Q: The target is the NADH:ubiquinone oxidoreductase 30kDa subunit domain-containing protein from Chloroflexota: MSATEEILQNAEDLLQPYAQSLTRPETTRLDVYLQRENLLAAVKALVDARWGYLSTITGIDRPAPAAEDDQTQPEGEIEVLYSFCSGAAVVSLRVRVPYSNAVLPSICPLIPSATLGERELMEMFGVKVEGTPDTSRLILADSWPEGVYPLRKSFVPPVRVSGEAEGG

The starting nanobody, numbered sequentially along its chain, is: EVQLVESGGGLVQAGGSLRLSCAASGFTFRYFEMGWYRQAPGKQRVVVASINVNGNAEYPDSVKGRFTISRDNAKNTVYLQMNSLKPEDTAVYYCAKIDYEDYGTPDHWGQGTQVTVSS

In silico complex, binder last:
């Protein structure tokens, strides 16, 4: 077993109690799908074991598949990846939340530096991150309309009202 | 090649019990959520139990408290214990492998095992 495989096997063992399913997208990667209720416990397991470090928090908009008359049409979801690195190994915790209840707990109590990724997630995708220390905008202007999330696939850029020059 | 082979079905009196087994091969079993589905004549195939990698199980109200799903990762086997069986539980029972990359839907099925509950 390579050093990277041993590092990934350790993460698998730490995370299995919280996992809904797992996959190996590549030989150096382990993806762990989990329900939001298990997010904090999974992050805590990695932090307590000093398994690597948090590299990124990534949002992915997953609209519902197009369907004609499907009575059980699934709701679209925001998927959030919490990616941790240790050497060449990458472990991503993958959590999906429905549009109607797009809420996640903050991981900042465990990893304070997550605040920037959480702020980006809130403003770009509209995920509410409960308990996050700072909800102020990071990227979008303060005048940006509420409820308009530019990285959702449903985003339509607003029609520009030209002719106004801003002096500052 | 993914293979799922169900066994343990049969004829049983109402109020009785059966234990179904599903032997899995051709994939990393411990990585996947597994489920049991059933299909009564003329009806759609519906979930009756699922179990994720961490062992948490879910059931619809129609079988909750009577059916128990379990898994043995060392044997690559998933089980369905069915107690207090009723005539409406009569169906073909299918084992399913669930792939979260495909929106959490089954991607492979067994051939099924018949369960018949007589009154």
């Amino acid at each position: 077993m390579s050093a990277t495989e041993e590092i990934l096997q350790n993460a698998e063992d730490l995370l299995q109690p919280y996992a809904q399913s797992l996959t190996r997208p590549e030989t150096t990667r382990l993806d762990v799908y989990l329900q939001r209720e298990n997010l904090l416990a999974a992050v805590k397991a990695l932090v307590d074991a000093r398994w690597g470090y948090l590299s990124t928090i990534t949002g992915i908009d997953r609209p519902a598949p197009a369907a004609e008359d499907d009575q059980t049409q699934p709701e679209g979801e925001i998927e959030v990846l919490y990616s941790f690195c240790s050497g060449a190994a990458v472990v991503s915790l993958r959590v999906r939340v429905p549009y109607s209840n797009a809420v996640l707990p903050s991981i900042c109590p465990l990893i304070p530096s997550a605040t920037l990724g959480e702020r980006e997630l809130m403003e770009m995708f509209g995920v509410k991150v409960e308990g996050t220390p700072d909800t102020s905008r990071l990227i979008l202007a303060d005048s940006w309309p509420e409820g308009v999330y530019p990285l959702r696939k449903s985003f339509v850029p607003p029609v520009r009202v030209s002719g106004e020059a801003e002096g500052g | 090649e993914v293979q799922l082979v169900e066994s343990g079905g049969g004829l049983v009196q109402a109020g009785g019990s059966l234990r179904l087994s599903c032997a899995a091969s051709g994939f990393t079993f411990r990585y996947f959520e597994m489920g049991w589905y059933r299909q009564a004549p003329g009806k759609q195939r519906v979930v009756v139990a699922s179990i994720n990698v961490n062992g948490n199980a879910e059931y619809p109200d129609s079988v909750k408290g009577r059916f128990t799903i379990s898994r043995d990762n060392a044997k690559n086997t998933v089980y369905l214990q069915m107690n207090s069986l009723k005539p409406e539980d009569t169906a073909v029972y299918y084992c399913a492998k669930i792939d979260y990359e495909d929106y959490g839907t089954p991607d492979h099925w067994g051939q099924g095992t018949q369960v018949t509950v007589s009154s």

A: All structures and effects discussed here are predictions from a structural model, plausible but unconfirmed by measurement.

Q: Should the binder mutation p.Tyr31Arg go into the affinity-maturation round?

A: No; it is predicted to undermine binding severely. In CDR1, Tyr31 hydrogen-bonds to target Glu12, rests against Glu12, Leu22, Thr23 and Arg24, and pairs backbones with Leu22. With arginine, the model cannot place the binder reliably, which suggests that the ring is an important anchor. The starting sequence remains the working design.

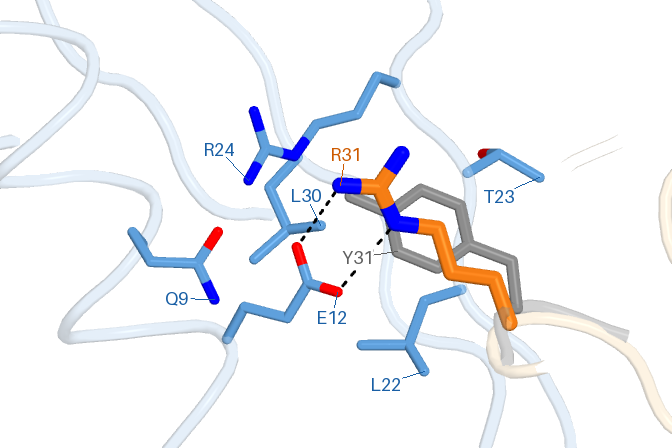
Binder p.Tyr31Arg, with the old side chain gray, the new one orange, and target residues including Glu12, Leu22 and Arg24 blue. The close-ups each come from a single predicted structure, whose polar contacts are dashed; the discussion ignores those that don't recur across predictions.

Q: How does binding shift, if at all, with p.Tyr103Arg?

A: Predicted binding hardly shifts. Tyr103 in CDR3 lies against target Arg62. Arginine hydrogen-bonds to the target backbone at Arg62 and Pro63, touches Pro65 and forms a salt bridge with Glu77, but it also brings its positive charge near Arg62. Binder Asn54 meanwhile loses contact with target Tyr18. The gains and costs may cancel, and the mutation is left out.

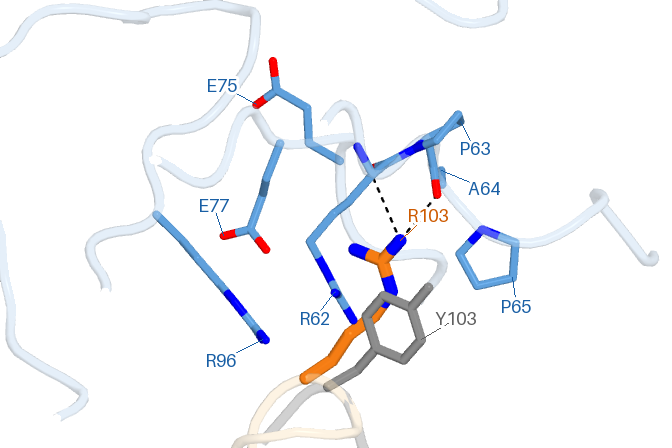
Binder p.Tyr103Arg with target Arg62, Pro63, Pro65 and Glu77.

Q: Is the p.Tyr100Met variant likely to gain or lose affinity?

A: It is predicted to gain affinity. Tyr100 in CDR3 sits against target Gln20 and Tyr33 and hydrogen-bonds to Gln20, while its backbone bonds to target Arg96. Methionine gives up the Gln20 hydrogen bond and keeps the rest. No new contact explains the gain, though a flexible, nonpolar side chain may fit here more easily than a rigid ring. Met100 joins the working design.

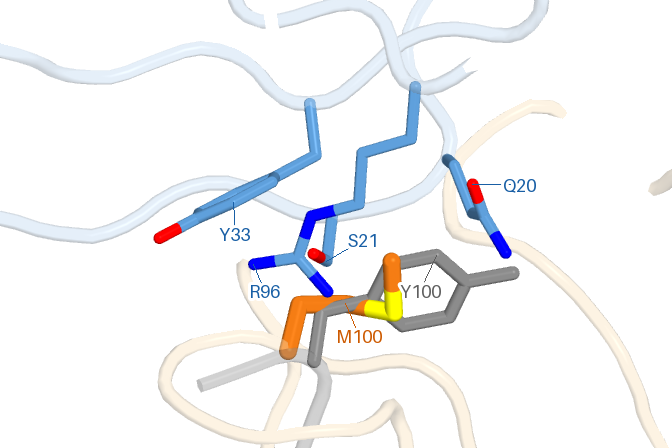
Binder p.Tyr100Met with target Gln20, Ser21, Tyr33 and Arg96.

Q: With Met100 in place, is the p.Tyr31Arg variant a poorer binder than the working design?

A: Yes, a far poorer one in the model. Arginine keeps the backbone pairing and packing with target Leu22 and makes a salt bridge with Glu12. However, the ring's packing against target Glu12, Thr23 and Arg24 disappears, and the new charge sits near the positive Arg24. Binder Val53 also loses its backbone bond to target Gln16. A salt bridge apparently cannot repay those losses, so Tyr31 stays.

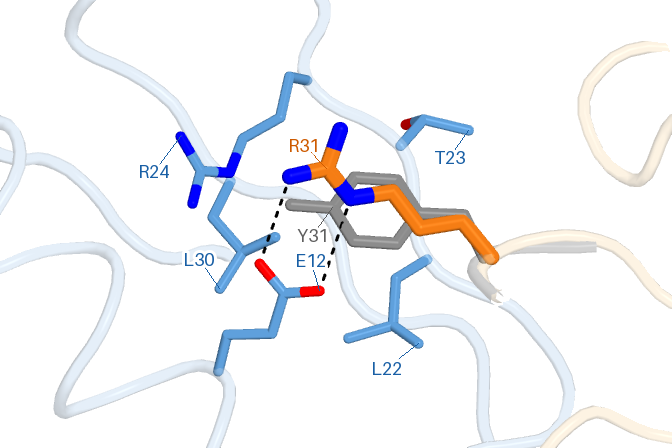
Binder p.Tyr31Arg with target Glu12, Leu22, Thr23 and Arg24.

Q: Could p.Glu33His weaken the interaction?

A: Yes, it is expected to weaken it greatly. Glu33 in CDR1 hydrogen-bonds to target Gln20, and the histidine variant has no dependable bound structure. A carboxylate is a good acceptor for a glutamine amide, and a bulkier ring may be unable to reproduce that geometry. Glu33 is retained.

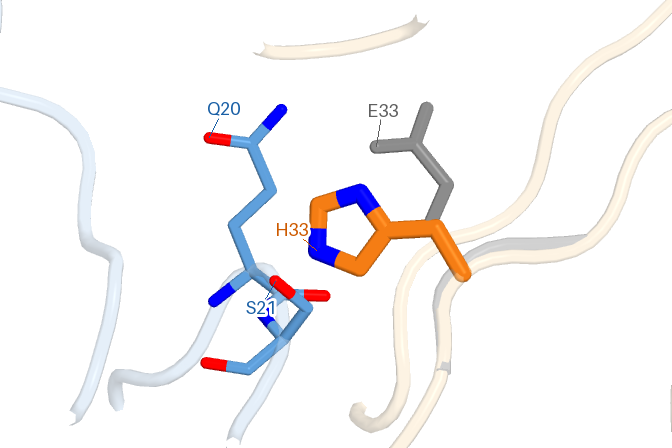
Binder p.Glu33His, overlaid on the earlier design's pose, with target Gln20 and Ser21.

Q: Will the target be bound less tightly after p.Ala57Thr?

A: No, about equally tightly, by prediction. Neither residue at this CDR2 position makes lasting contact with the target. The hydrogen bond from binder Glu33 to target Gln20 drops out at no evident cost, so losing that bond alone probably does not explain the histidine result. Ala57 stays.

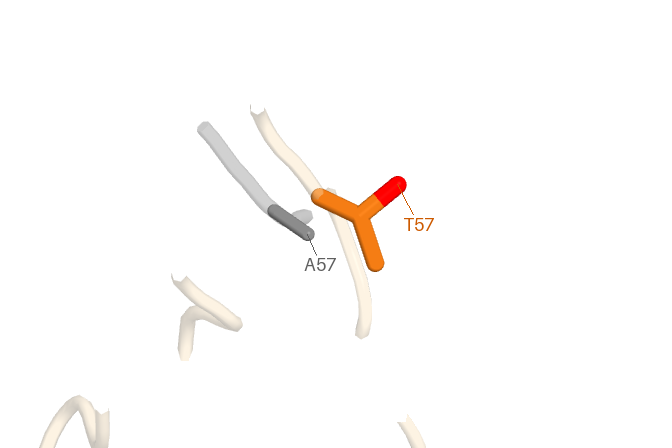
Binder p.Ala57Thr, with no target residue near enough to draw.

Q: Does p.Tyr103Asn belong in the affinity-maturation round?

A: It is optional; modelled binding seems unaffected. In the working design, Tyr103 hydrogen-bonds to the backbone of target Pro63 and leans on Pro65. The smaller asparagine only grazes target Pro65 and Arg96, which suggests that the ring's contacts add little overall. The working design is unchanged.

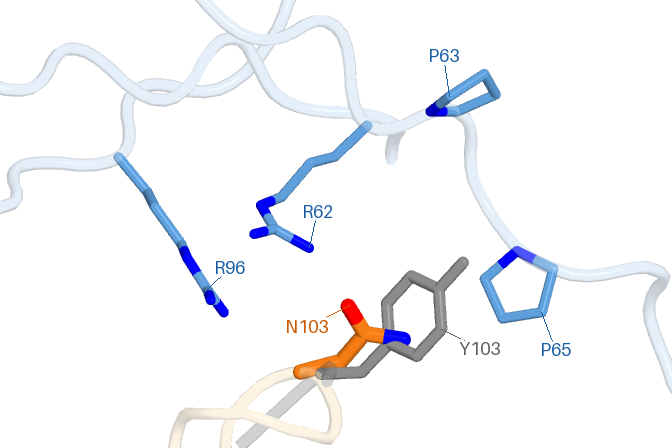
Binder p.Tyr103Asn with target Arg62, Pro63, Pro65 and Arg96.

Q: Which way, if either, does p.Glu101Arg move binding?

A: Computed binding stays about level. Glu101 in CDR3 hydrogen-bonds to target Tyr33 and, through its backbone, to Arg62, but it lies near the negative Asp31 of the target. Arginine exchanges all this for packing against target Thr23. Relief of the repulsion may offset the lost bonds, and the mutation is not carried forward.

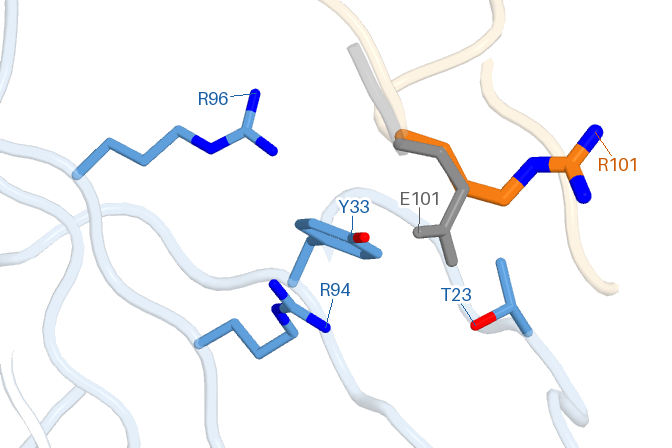
Binder p.Glu101Arg with target Thr23, Tyr33, Arg94 and Arg96.

Q: Would the p.Arg30Glu variant gain or lose affinity?

A: Likely neither; predicted affinity holds. Arg30 in CDR1 forms a salt bridge with target Glu12, whereas glutamate merely brushes target Leu22. Binder Tyr31 picks up a hydrogen bond to target Arg24. Either that compensates or the salt bridge is worth little, as is common for charge pairs exposed to water. Arg30 remains.

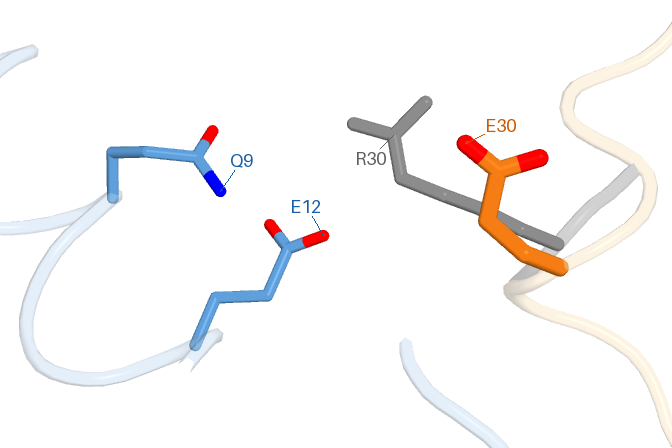
Binder p.Arg30Glu with target Gln9 and Glu12.

Q: Does p.Tyr103Arg make a poorer binder now that the working design carries Met100?

A: No, the prediction is for an equivalent binder. Arginine keeps the tyrosine's contact with target Pro65 but lacks its hydrogen bond to the Pro63 backbone. This position seems to accept quite different side chains, and Tyr103 stays.

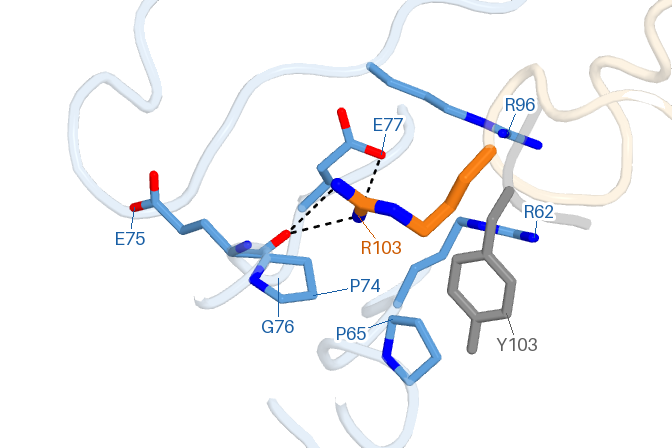
Binder p.Tyr103Arg with target Arg62, Pro65, Glu77 and Arg96.

Q: Could p.Asn52Phe weaken the interaction with the target?

A: Unlikely; it is predicted to strengthen it. Asn52 in CDR2 touches only target Gln20, while phenylalanine spans both Gln20 and Gln35. An aromatic face offers glutamine side chains a broad surface to lie against, which plausibly explains the gain. Nearby, binder Asn54 moves its side-chain hydrogen bond from the backbone of target Ala19 to that of Pro17, and binder Val53 loses its packing against target Gln16. Phe52 joins Met100 in the working design.

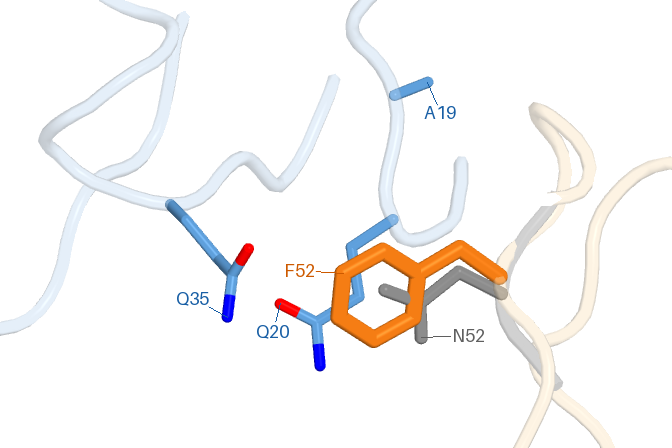
Binder p.Asn52Phe with target Ala19, Gln20 and Gln35.

Q: With Phe52 present, will the target be held less tightly after p.Tyr31Arg?

A: Yes, less tightly, according to the model. Arginine again bridges to target Glu12 and holds on to Leu22, but it gives up the ring's wider packing and approaches the like charge of target Arg24. In CDR2, binder Val53 and Asn54 gain contact with target Gln16 and Tyr18 respectively, while Asn54 loses its bond to target Pro17. The patch appears to prefer a neutral ring in each background, so Tyr31 is kept.

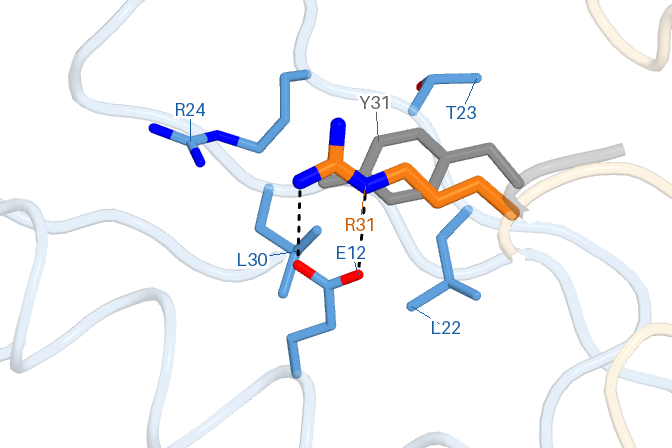
Binder p.Tyr31Arg with target Glu12, Leu22, Arg24 and Leu30.

Q: Should p.Glu33His go into affinity maturation on this background?

A: No; it is predicted to damage binding badly. Here Glu33 both hydrogen-bonds to target Gln20 and packs against it. Histidine again leaves the binder's placement uncertain, so there are no new contacts to interpret. It may fit poorly around target Gln20, where binder Phe52, Val53 and Met100 also gather. Glu33 stays.

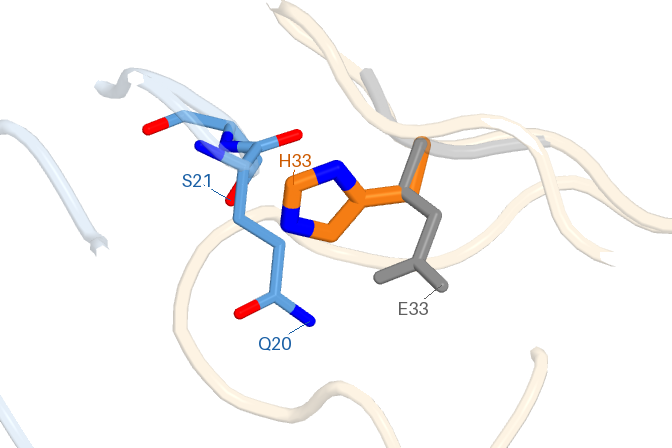
Binder p.Glu33His, overlaid on the earlier design's pose, beside target Gln20 and Ser21.

Q: How does binding shift, if at all, with p.Glu101Gln?

A: The model shows no real shift. In the current working design, Glu101 contributes only a backbone hydrogen bond to target Arg62. Glutamine makes just glancing contact with target Tyr33, Arg62 and Arg96. Negative, positive and neutral side chains all fare similarly, so charge seems unimportant here. The mutation is not adopted.

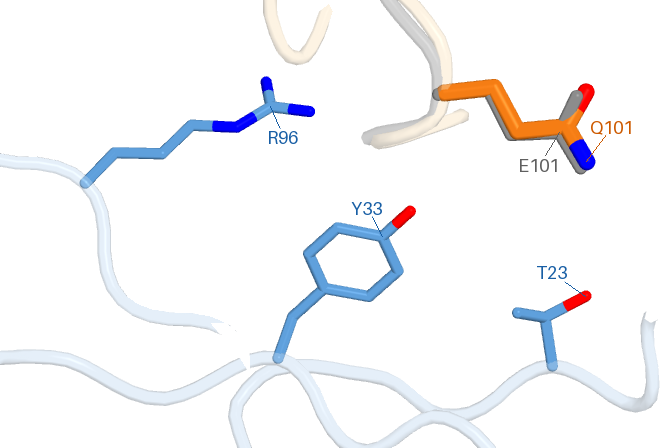
Binder p.Glu101Gln with target Thr23, Tyr33 and Arg96.

Q: Is affinity likely to rise or fall with p.Asn54Phe?

A: It is predicted to fall sharply. Asn54 in CDR2 nestles against Pro17 and Ala19 in a target loop and hydrogen-bonds to the Pro17 backbone. Phenylalanine still touches Pro17 and keeps the backbone pairing with Ala19, but it loses the side-chain bond and the Ala19 packing. Binder Val53 regains packing against target Gln16, evidently too little to compensate. The loop's backbone probably needs a small polar partner, and Asn54 remains.

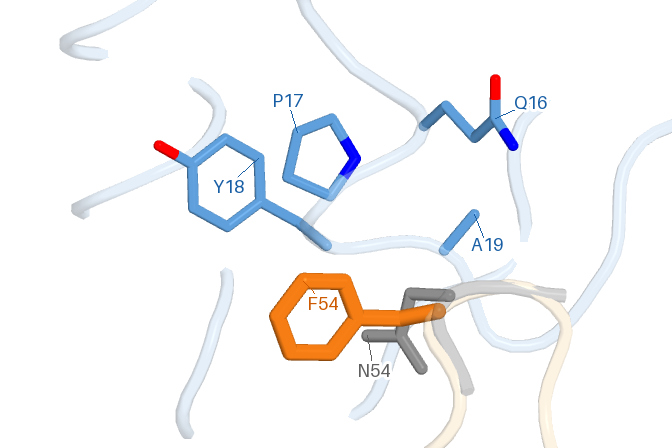
Binder p.Asn54Phe with target Gln16, Pro17, Tyr18 and Ala19.

Q: Is the p.Asp102Asn variant a poorer binder than the working design?

A: No, it is modelled as about equivalent. The backbone of Asp102 in CDR3 hydrogen-bonds to target Arg62 and Arg96, while asparagine scarcely reaches Arg62. Binder Glu101 gains a hydrogen bond to target Tyr33, so the loop may be trading one contact for another. Asp102 stays.

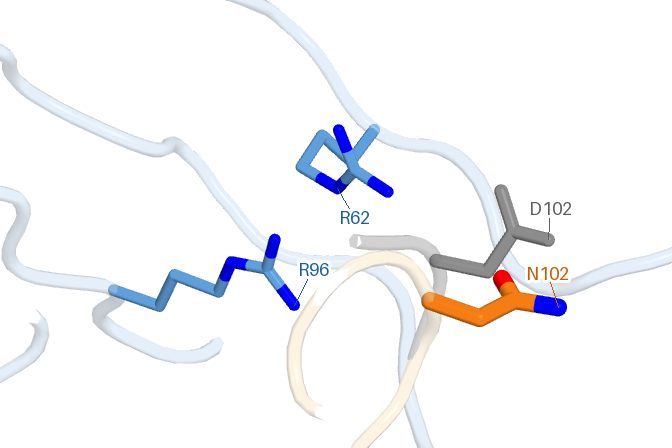
Binder p.Asp102Asn with target Arg62 and Arg96.

Q: Might p.Val53Tyr weaken the interaction?

A: Yes, and the predicted loss is large. Val53 in CDR2 lies along the target strand at Gln20, Ser21 and Leu22, with its backbone bonded to Gln16 and Gln20. Tyrosine keeps the Gln20 backbone pairing and the Leu22 contact, touches target Gln16 and Ala19, and hydrogen-bonds to Glu12. It loses the Gln16 bond and the packing against Gln20 and Ser21.

The effects spread: binder Tyr31 loses packing against target Glu12 and Thr23, as does Met100 against target Arg96. New polar links from binder Asn54 to target Ala19, and from binder Glu101 to target Tyr33 and Arg94, do not rescue the variant. The large ring probably unseats its neighbors, and Val53 is retained.

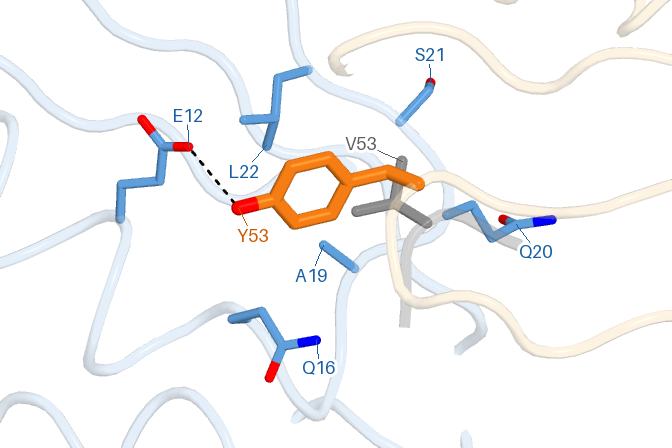
Binder p.Val53Tyr with target Glu12, Gln16, Ala19, Gln20, Ser21 and Leu22.

Q: Will the target be bound less tightly after p.Arg30His?

A: No, it is expected to be bound about as tightly. Histidine replaces the salt bridge to target Glu12 with a hydrogen bond. Binder Tyr31 adds a bond to target Arg24, and binder Val53 adds packing against target Gln16. As with glutamate, the positive charge seems dispensable, and the working design is unchanged.

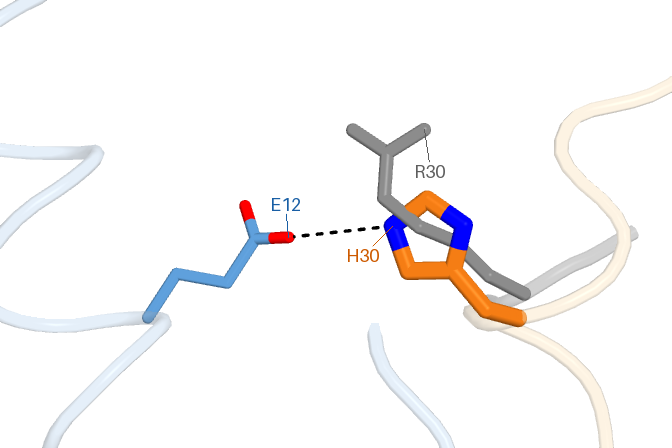
Binder p.Arg30His with target Glu12.

Q: Which design is best overall?

A: The p.Asn52Phe/p.Tyr100Met variant, which is predicted to bind far better than the starting nanobody and has a confidently modelled interface. Its sequence is: EVQLVESGGGLVQAGGSLRLSCAASGFTFRYFEMGWYRQAPGKQRVVVASIFVNGNAEYPDSVKGRFTISRDNAKNTVYLQMNSLKPEDTAVYYCAKIDMEDYGTPDHWGQGTQVTVSS

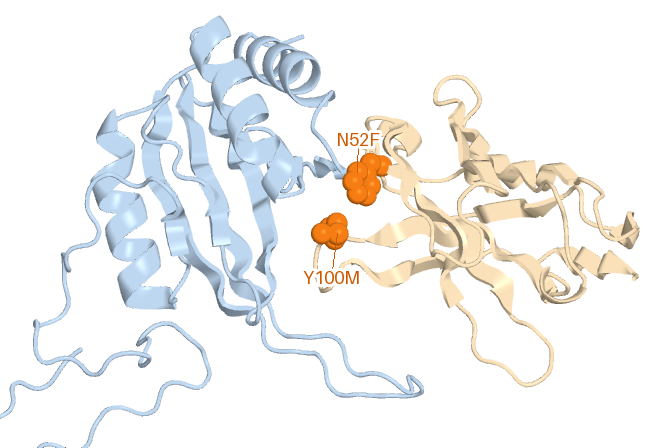
The whole final complex, with the target pale blue, the binder pale orange and the side chains from p.Asn52Phe/p.Tyr100Met as orange spheres.

Q: What does this target want from a binder?

A: The predictions favor a close fit along the target from Glu12 to Arg24, centered on Gln20. On the binder, that means tyrosine at 31 for broad packing, glutamate at 33 beside target Gln20, a compact valine at 53 against the strand, and a small hydrogen-bonding asparagine at 54 against the loop. They also favor nonpolar packing around target Gln20, from an aromatic ring at binder position 52 and a flexible methionine at 100.

Binder positions 30, 57, 101, 102 and 103 tolerate the mutations tried without benefiting from them. The predictions disfavor arginine at 31, histidine at 33 and bulky aromatic rings at 53 or 54, even where the change brings a new salt bridge or hydrogen bond.